Mutating a minibinder against a Roadblock/LAMTOR2 domain

The starting design is an 81-residue minibinder that meets its target in two ways. Its helix lies across a largely hydrophobic surface, and its fourth strand pairs with a target strand through backbone hydrogen bonds. The target is a Roadblock/LAMTOR2 domain-containing protein from unclassified Theionarchaea.

Target sequence: MLDVNRFLTKVPGVNGVFLMKNNRIVQSTFKKDVDILLKDLSLITEALKEKYGTVQKISMSGDRNLFFFYHKNMILGIEGDRTISLPLLNIQARVFFKKIDESNQ

Starting binder sequence: HKRKKRIIIIFGSNRDDDDDDDDDDEYIYVYGDDDEEVKIDYEIVKAFAKFYKKWLKLKGGKPKKKFKFRVEIDLEVDDDN

All structures and binding outcomes here are computer predictions, not measurements. Each design adds mutations to the current lead, initially the starting design.

Is the Ala47Tyr, Phe69Tyr, Glu72Asp design going to bind worse? No, it is predicted to bind about equally, so the lead stays. Binder Tyr47 adds contact with target Leu43, while binder residue 69 shifts from target Met60 to Gly62. The new aspartate keeps the backbone bond to target Ser59, which needs no particular side chain.

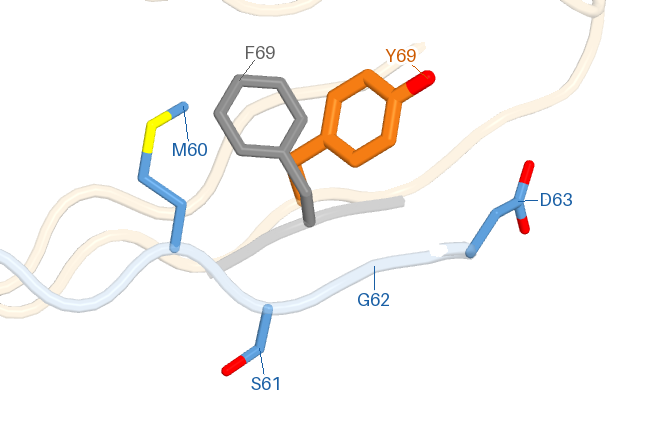
Phe69Tyr near target Met60 and Gly62, with the old side chain gray, the new one orange and target residues blue. Each close-up shows one of several predicted models, with close polar atoms joined by dashes; the description keeps to bonds found in a majority of the models.

Does Arg70Tyr, Ile73Phe, Asp74Gln gain or lose affinity? It loses predicted affinity and is dropped. Strand pairing survives, and the phenylalanine reaches target Ile58 as well as Leu48. However, binder Ile7, Lys39 and Ile44 lose contacts with target Tyr52, which may explain the decline.

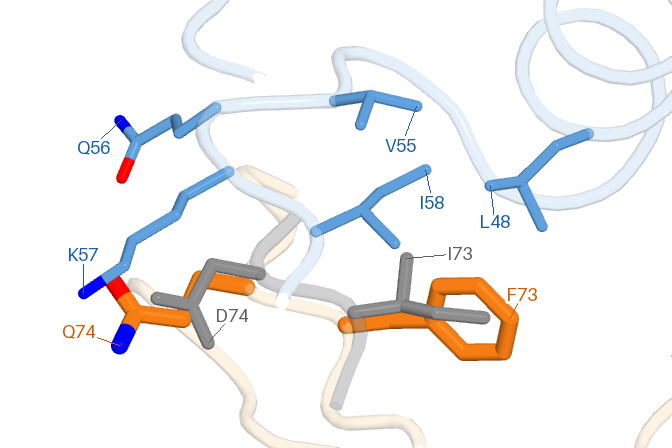
Asp74Gln and Ile73Phe near target Leu48, Lys57 and Ile58.

How does Phe51Trp, Asp74Asn, Leu75Glu compare with the current lead? Its predicted affinity falls far short. The tryptophan touches more of the target, but binder residue 75 loses its hold on target Tyr52, Gly53 and Val55. Binder residue 74 also switches backbone partners, from target Gln56 and Lys57 to Thr54. Putting a charge in a hydrophobic spot may have displaced the strand.

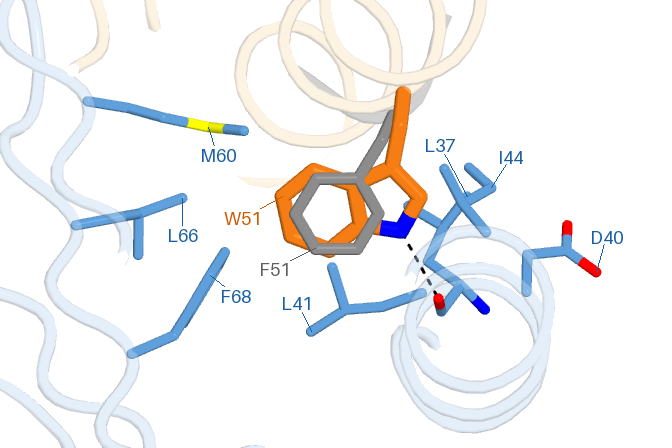
Phe51Trp among target Leu37, Leu41, Met60 and Phe68.

Will Lys39Asp, Ile73Phe, Asp74Ala bind worse? Yes, far worse in the prediction, despite a new salt bridge from binder Asp39 to target Lys51. The alanine gives up packing against target Lys57 and the backbone bond to Gln56. That could loosen the strand, though the bulky phenylalanine next door is also a suspect.

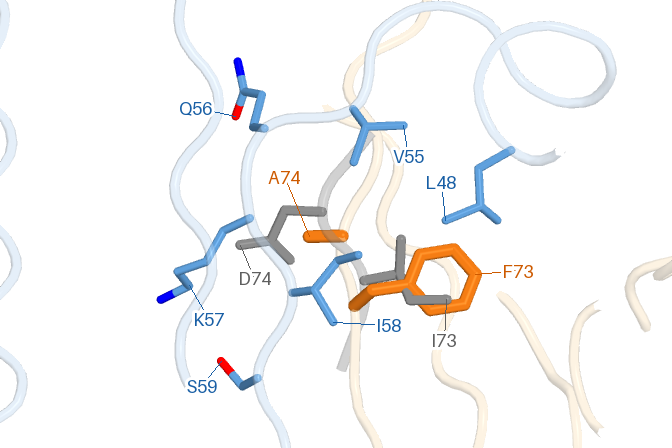
Asp74Ala and Ile73Phe near target Leu48, Gln56, Lys57 and Ile58.

Does Phe48Tyr, Lys54Ser, Ile73Ser gain or lose affinity? It suffers a large predicted loss. Binder Ser54 lacks the salt bridge to target Asp40, and binder Ser73 only grazes target Leu48, where isoleucine packs. The tyrosine keeps its hydrophobic neighbors but brings a hydroxyl that may be costly to bury.

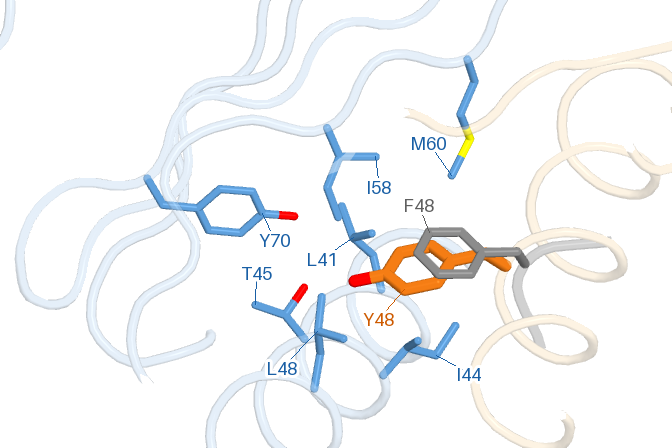
Phe48Tyr among target Ile44, Leu48, Ile58 and Met60.

How does Ile28Pro, Lys59Arg, Ile73Leu measure up? It closely matches the lead's predicted affinity and is not kept. The arginine retains the salt bridge to target Glu79 and reaches Phe30 and the like-charged Arg64. The leucine adds target Ile58, and the proline makes no lasting contact. Binder Phe69 and Val71 leave target Met60, perhaps offsetting the additions.

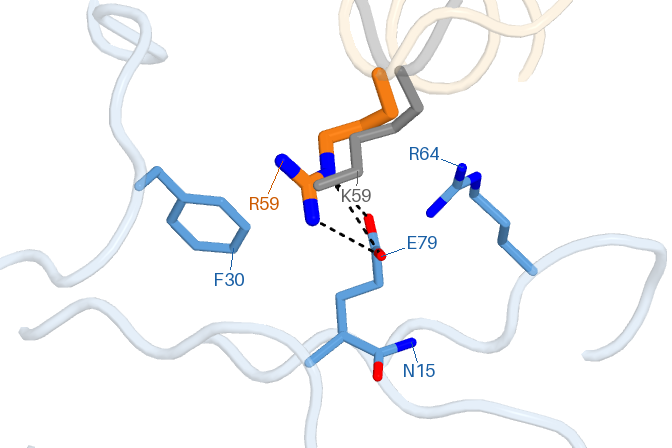
Lys59Arg near target Phe30, Arg64 and Glu79.

Is Ile44Phe, Lys68Leu, Phe69Leu going to bind worse? No, modelled binding is about equal. Binder Phe44 keeps target Ala47, Leu48 and Tyr52 and adds Lys51. Binder Leu69 still covers target Met60, and the other leucine stays peripheral. Both packing positions seem to accept another hydrophobic shape.

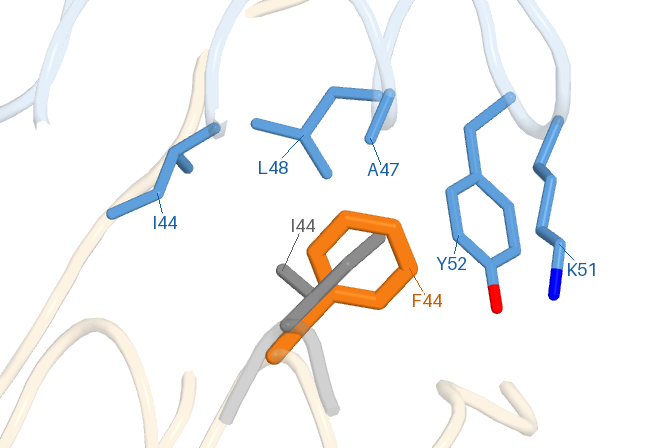
Ile44Phe beside target Ala47, Leu48, Lys51 and Tyr52.

Does Ile40Met, Leu58Gln, Glu72Asn gain or lose affinity? Neither, according to the prediction. The methionine takes over the contact with target Tyr52, and the asparagine preserves strand pairing. The glutamine merely brushes target Val34 and Leu37, suggesting that leucine's packing there is dispensable.

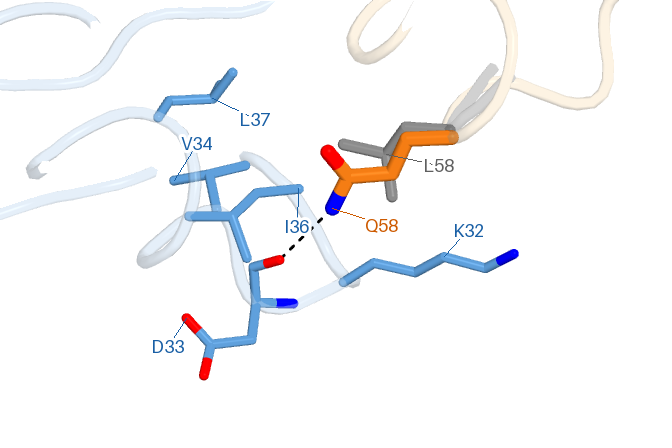
Leu58Gln near target Asp33, Val34 and Leu37.

How does Asp41Leu, Ile44Trp, Glu76Gln compare with the current lead? It falls short in computed affinity. Replacing the aspartate removes a salt bridge to target Lys51 and a backbone hydrogen bond to target Tyr52. Binder residues 39, 40 and 44 also lose contacts with that tyrosine. New contacts, including the glutamine's hydrogen bond to target Gln56, apparently do not compensate.

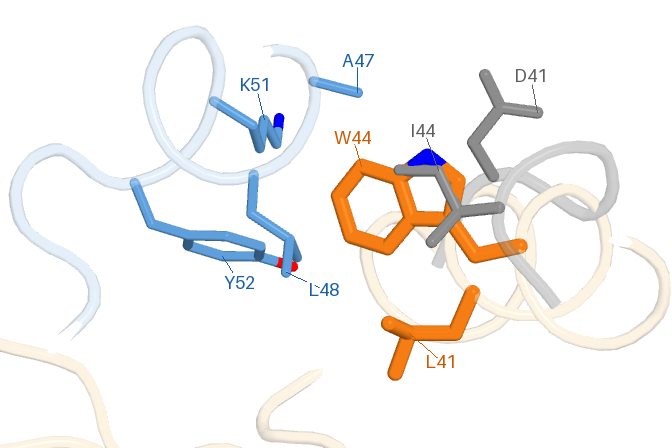
Ile44Trp and Asp41Leu near target Leu48, Lys51 and Tyr52.

Will Tyr52Asn, Lys64Arg, Glu76Asp bind worse? No, it is expected to bind about equally, although removing binder Tyr52 costs packing and hydrogen bonds to the target backbone at Asp63 and Arg64. The arginine keeps the salt bridge to target Asp63, and the aspartate adds a hydrogen bond to target Gln56, which may help balance the loss.

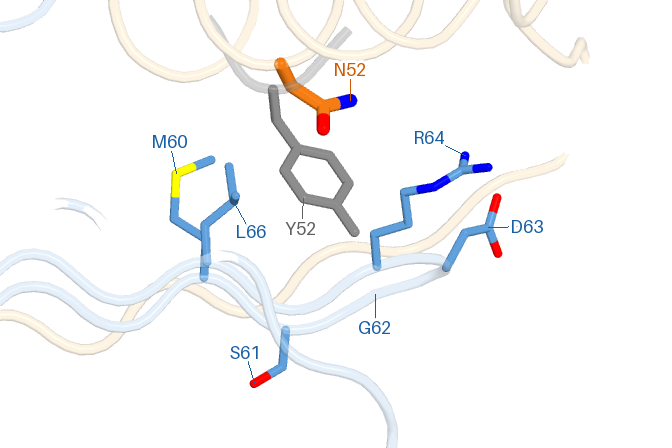
Tyr52Asn near target Met60, Asp63, Arg64 and Leu66.

Does Ile7Tyr, Leu58Arg, Val71Ile gain or lose affinity? Neither; predicted affinity is conserved. The arginine trades target Leu37 for Phe30 and a salt bridge to Glu79. The new tyrosine only skims target Tyr52, while the isoleucine stays on target Met60. Gains and losses seem to cancel.

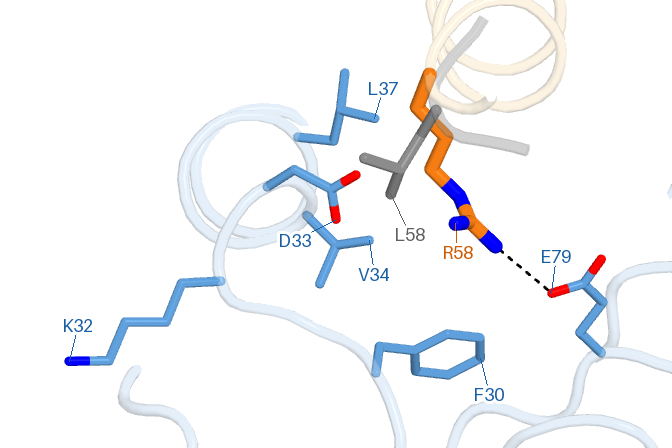
Leu58Arg near target Phe30, Val34, Leu37 and Glu79.

How does Phe48Tyr, Lys68Tyr, Glu76Asp fare against the lead? Its predicted binding is weaker. Binder Tyr68 stays peripheral, and Glu76Asp has already appeared in a neutral design. Suspicion therefore falls on the hydroxyl of binder Tyr48 amid hydrophobic target residues. Elsewhere, binder Trp55 loses target Phe18 and Leu37.

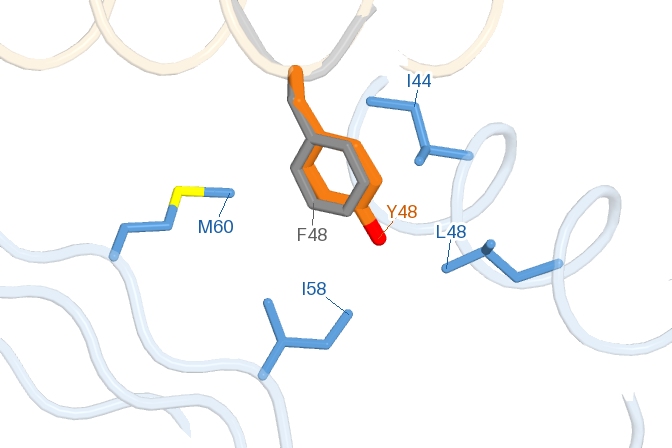
Phe48Tyr beside target Ile44, Leu48, Ile58 and Met60.

Is Asp17Gly, Ile40Phe, Lys59Arg going to bind worse? No, it is predicted to bind better and becomes the current lead. Binder Phe40 spans target Leu48 and Tyr52, where isoleucine reaches only the tyrosine. The arginine again adds target Phe30 and Arg64, and the glycine has no stable contact. Since Lys59Arg also appears in a neutral design, the larger ring is a plausible contributor, though its effect is not isolated.

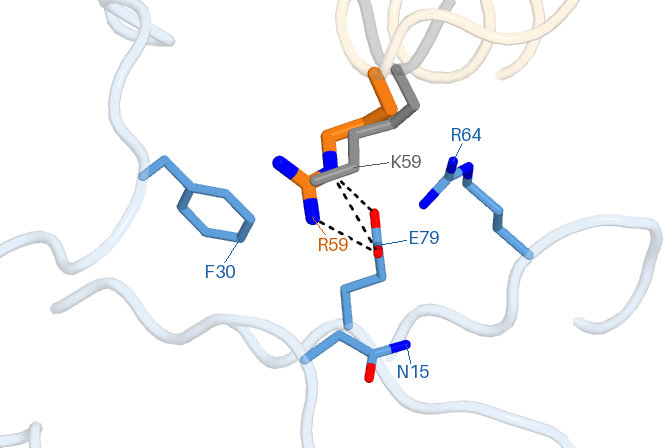
Lys59Arg beside target Asn15, Phe30, Arg64 and Glu79.

Does adding Gly61Val, Ile73Leu and Asp78Glu gain or lose affinity? It gains predicted affinity, and all three join the current lead. The valine gives a binder loop a side chain to rest against target Arg64, which binder Arg59 no longer packs against. The leucine touches target Leu48 and Ile58, while the glutamate has no steady partner. Extra packing may explain the gain, though Ile73Leu also occurs in a neutral design.

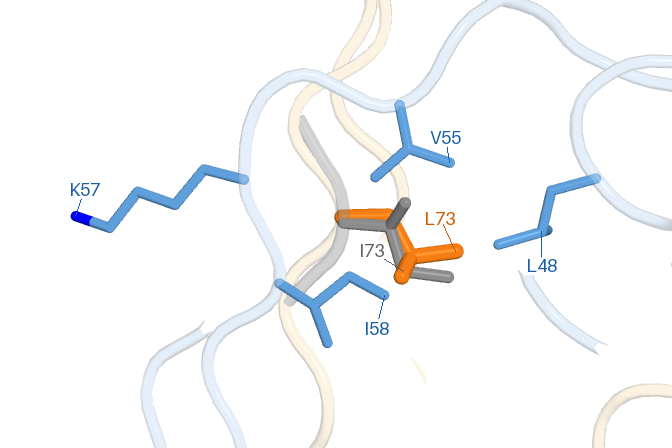
Ile73Leu near target Leu48, Val55 and Ile58.

How does Ile8Thr, Gly12Val, Val45Ala compare with this lead? It matches closely in predicted affinity and is set aside. None of these positions holds a target contact before or after mutation, which fits the result.

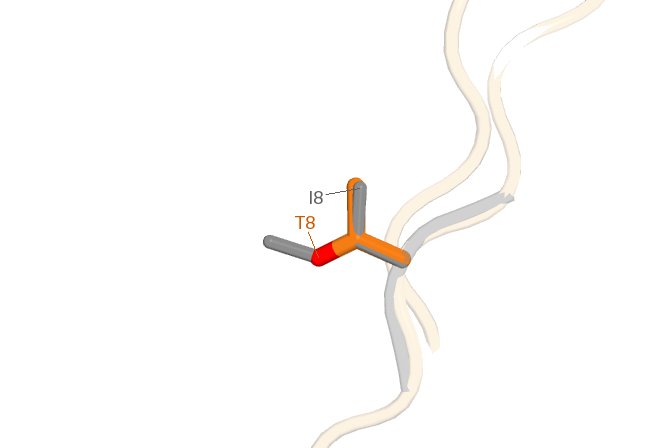
Ile8Thr, with no target residue near enough to draw.

Will Val30Ala, Phe48Leu, Leu58Val bind worse? Yes, modelled binding is worse. Binder residue 48 keeps target Ile44 but loses target Leu48, Ile58 and Met60, so leucine probably underfills the site. The new valine still meets target Val34 and Leu37, and the alanine lies outside the interface.

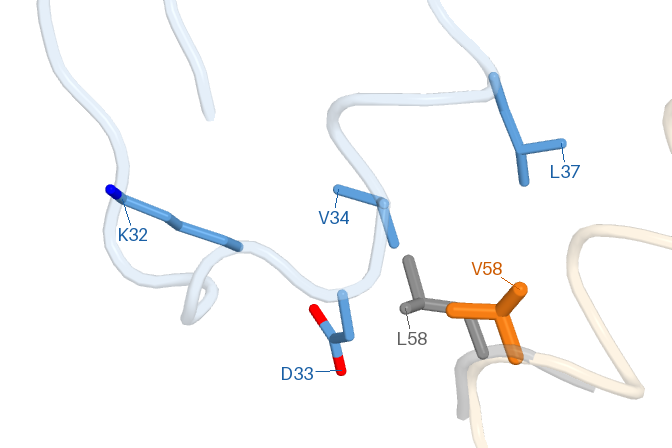
Leu58Val near target Lys32, Asp33, Val34 and Leu37.

Does Tyr27Glu, Lys54Arg, Glu72Ile gain or lose affinity? Neither; computed affinity holds steady. The arginine preserves the salt bridge to target Asp40, the isoleucine keeps the backbone bond to target Ser59, and binder residue 27 stays clear of the interface.

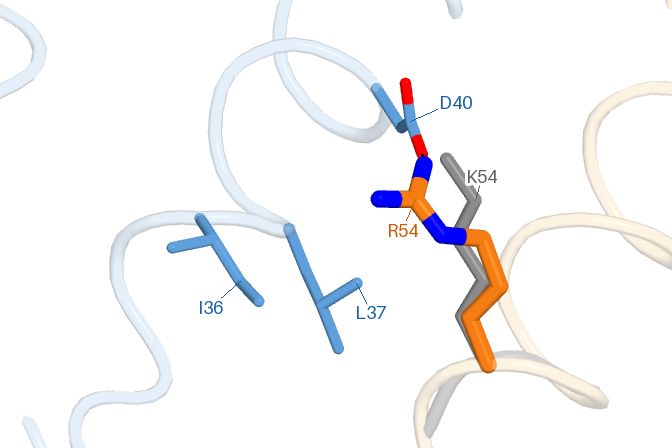
Lys54Arg beside target Ile36, Leu37 and Asp40.

How does Tyr52Gly, Lys54Ile, Arg59Asp compare with the current lead? It is predicted to fall short. The glycine gives up the tyrosine's packing and hydrogen bonds, and the isoleucine loses the salt bridge to target Asp40. The aspartate pairs with target Lys32 and Arg64 but puts negative charge beside Glu79. Any of these mutations could contribute.

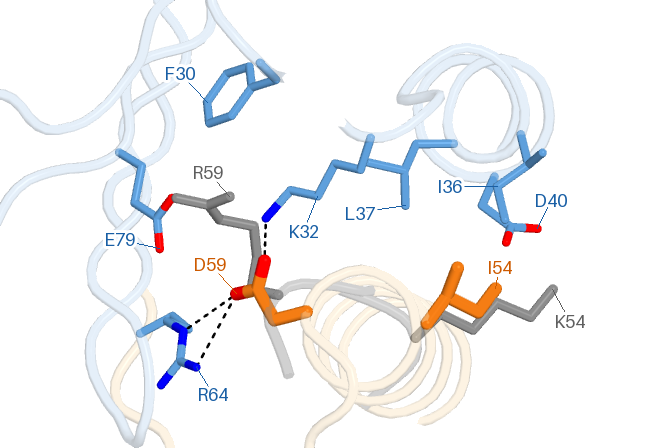
Arg59Asp and Lys54Ile near target Lys32, Asp40, Arg64 and Glu79.

The best design overall carries Asp17Gly, Ile40Phe, Lys59Arg, Gly61Val, Ile73Leu and Asp78Glu. It is predicted to bind far better than the start, with a confidently modelled interface.

Final binder sequence: HKRKKRIIIIFGSNRDGDDDDDDDDEYIYVYGDDDEEVKFDYEIVKAFAKFYKKWLKLRGVKPKKKFKFRVELDLEVEDDN

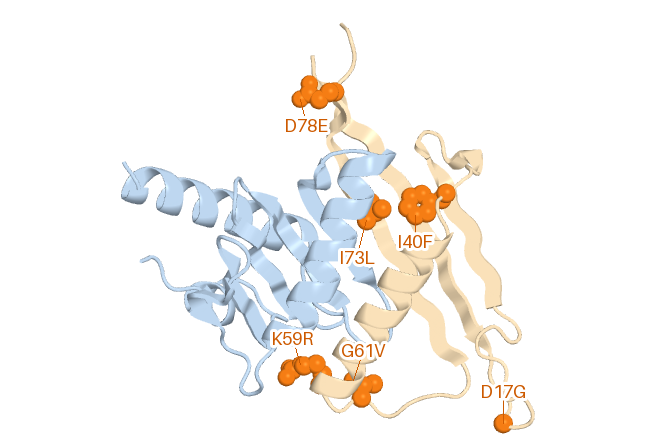
The final complex, with the target pale blue, the binder pale orange and side chains that differ from the start as orange spheres.

The predictions favor a binder helix with an aromatic face, formed by Phe48, Phe51 and Trp55, against the target's hydrophobic surface. Phenylalanine looks best at binder position 48, since every design with tyrosine or leucine there declines. Around that face, they favor lysine or arginine at binder positions 54 and 59, opposite target Asp40 and Glu79, and aspartate at 41, opposite target Lys51. Hydrophobic side chains suit binder positions 40 and 44, around target Tyr52, and position 61, against target Arg64.

Along the binder's pairing strand, the predictions favor intact backbone bonds with Leu73, Asp74 and Leu75, while position 72 accepts varied side chains. They argue against phenylalanine or serine at 73, replacing Asp74, and negative charge at 75 or at helix position 59. Because the mutations always come in groups, each of these preferences remains an inference.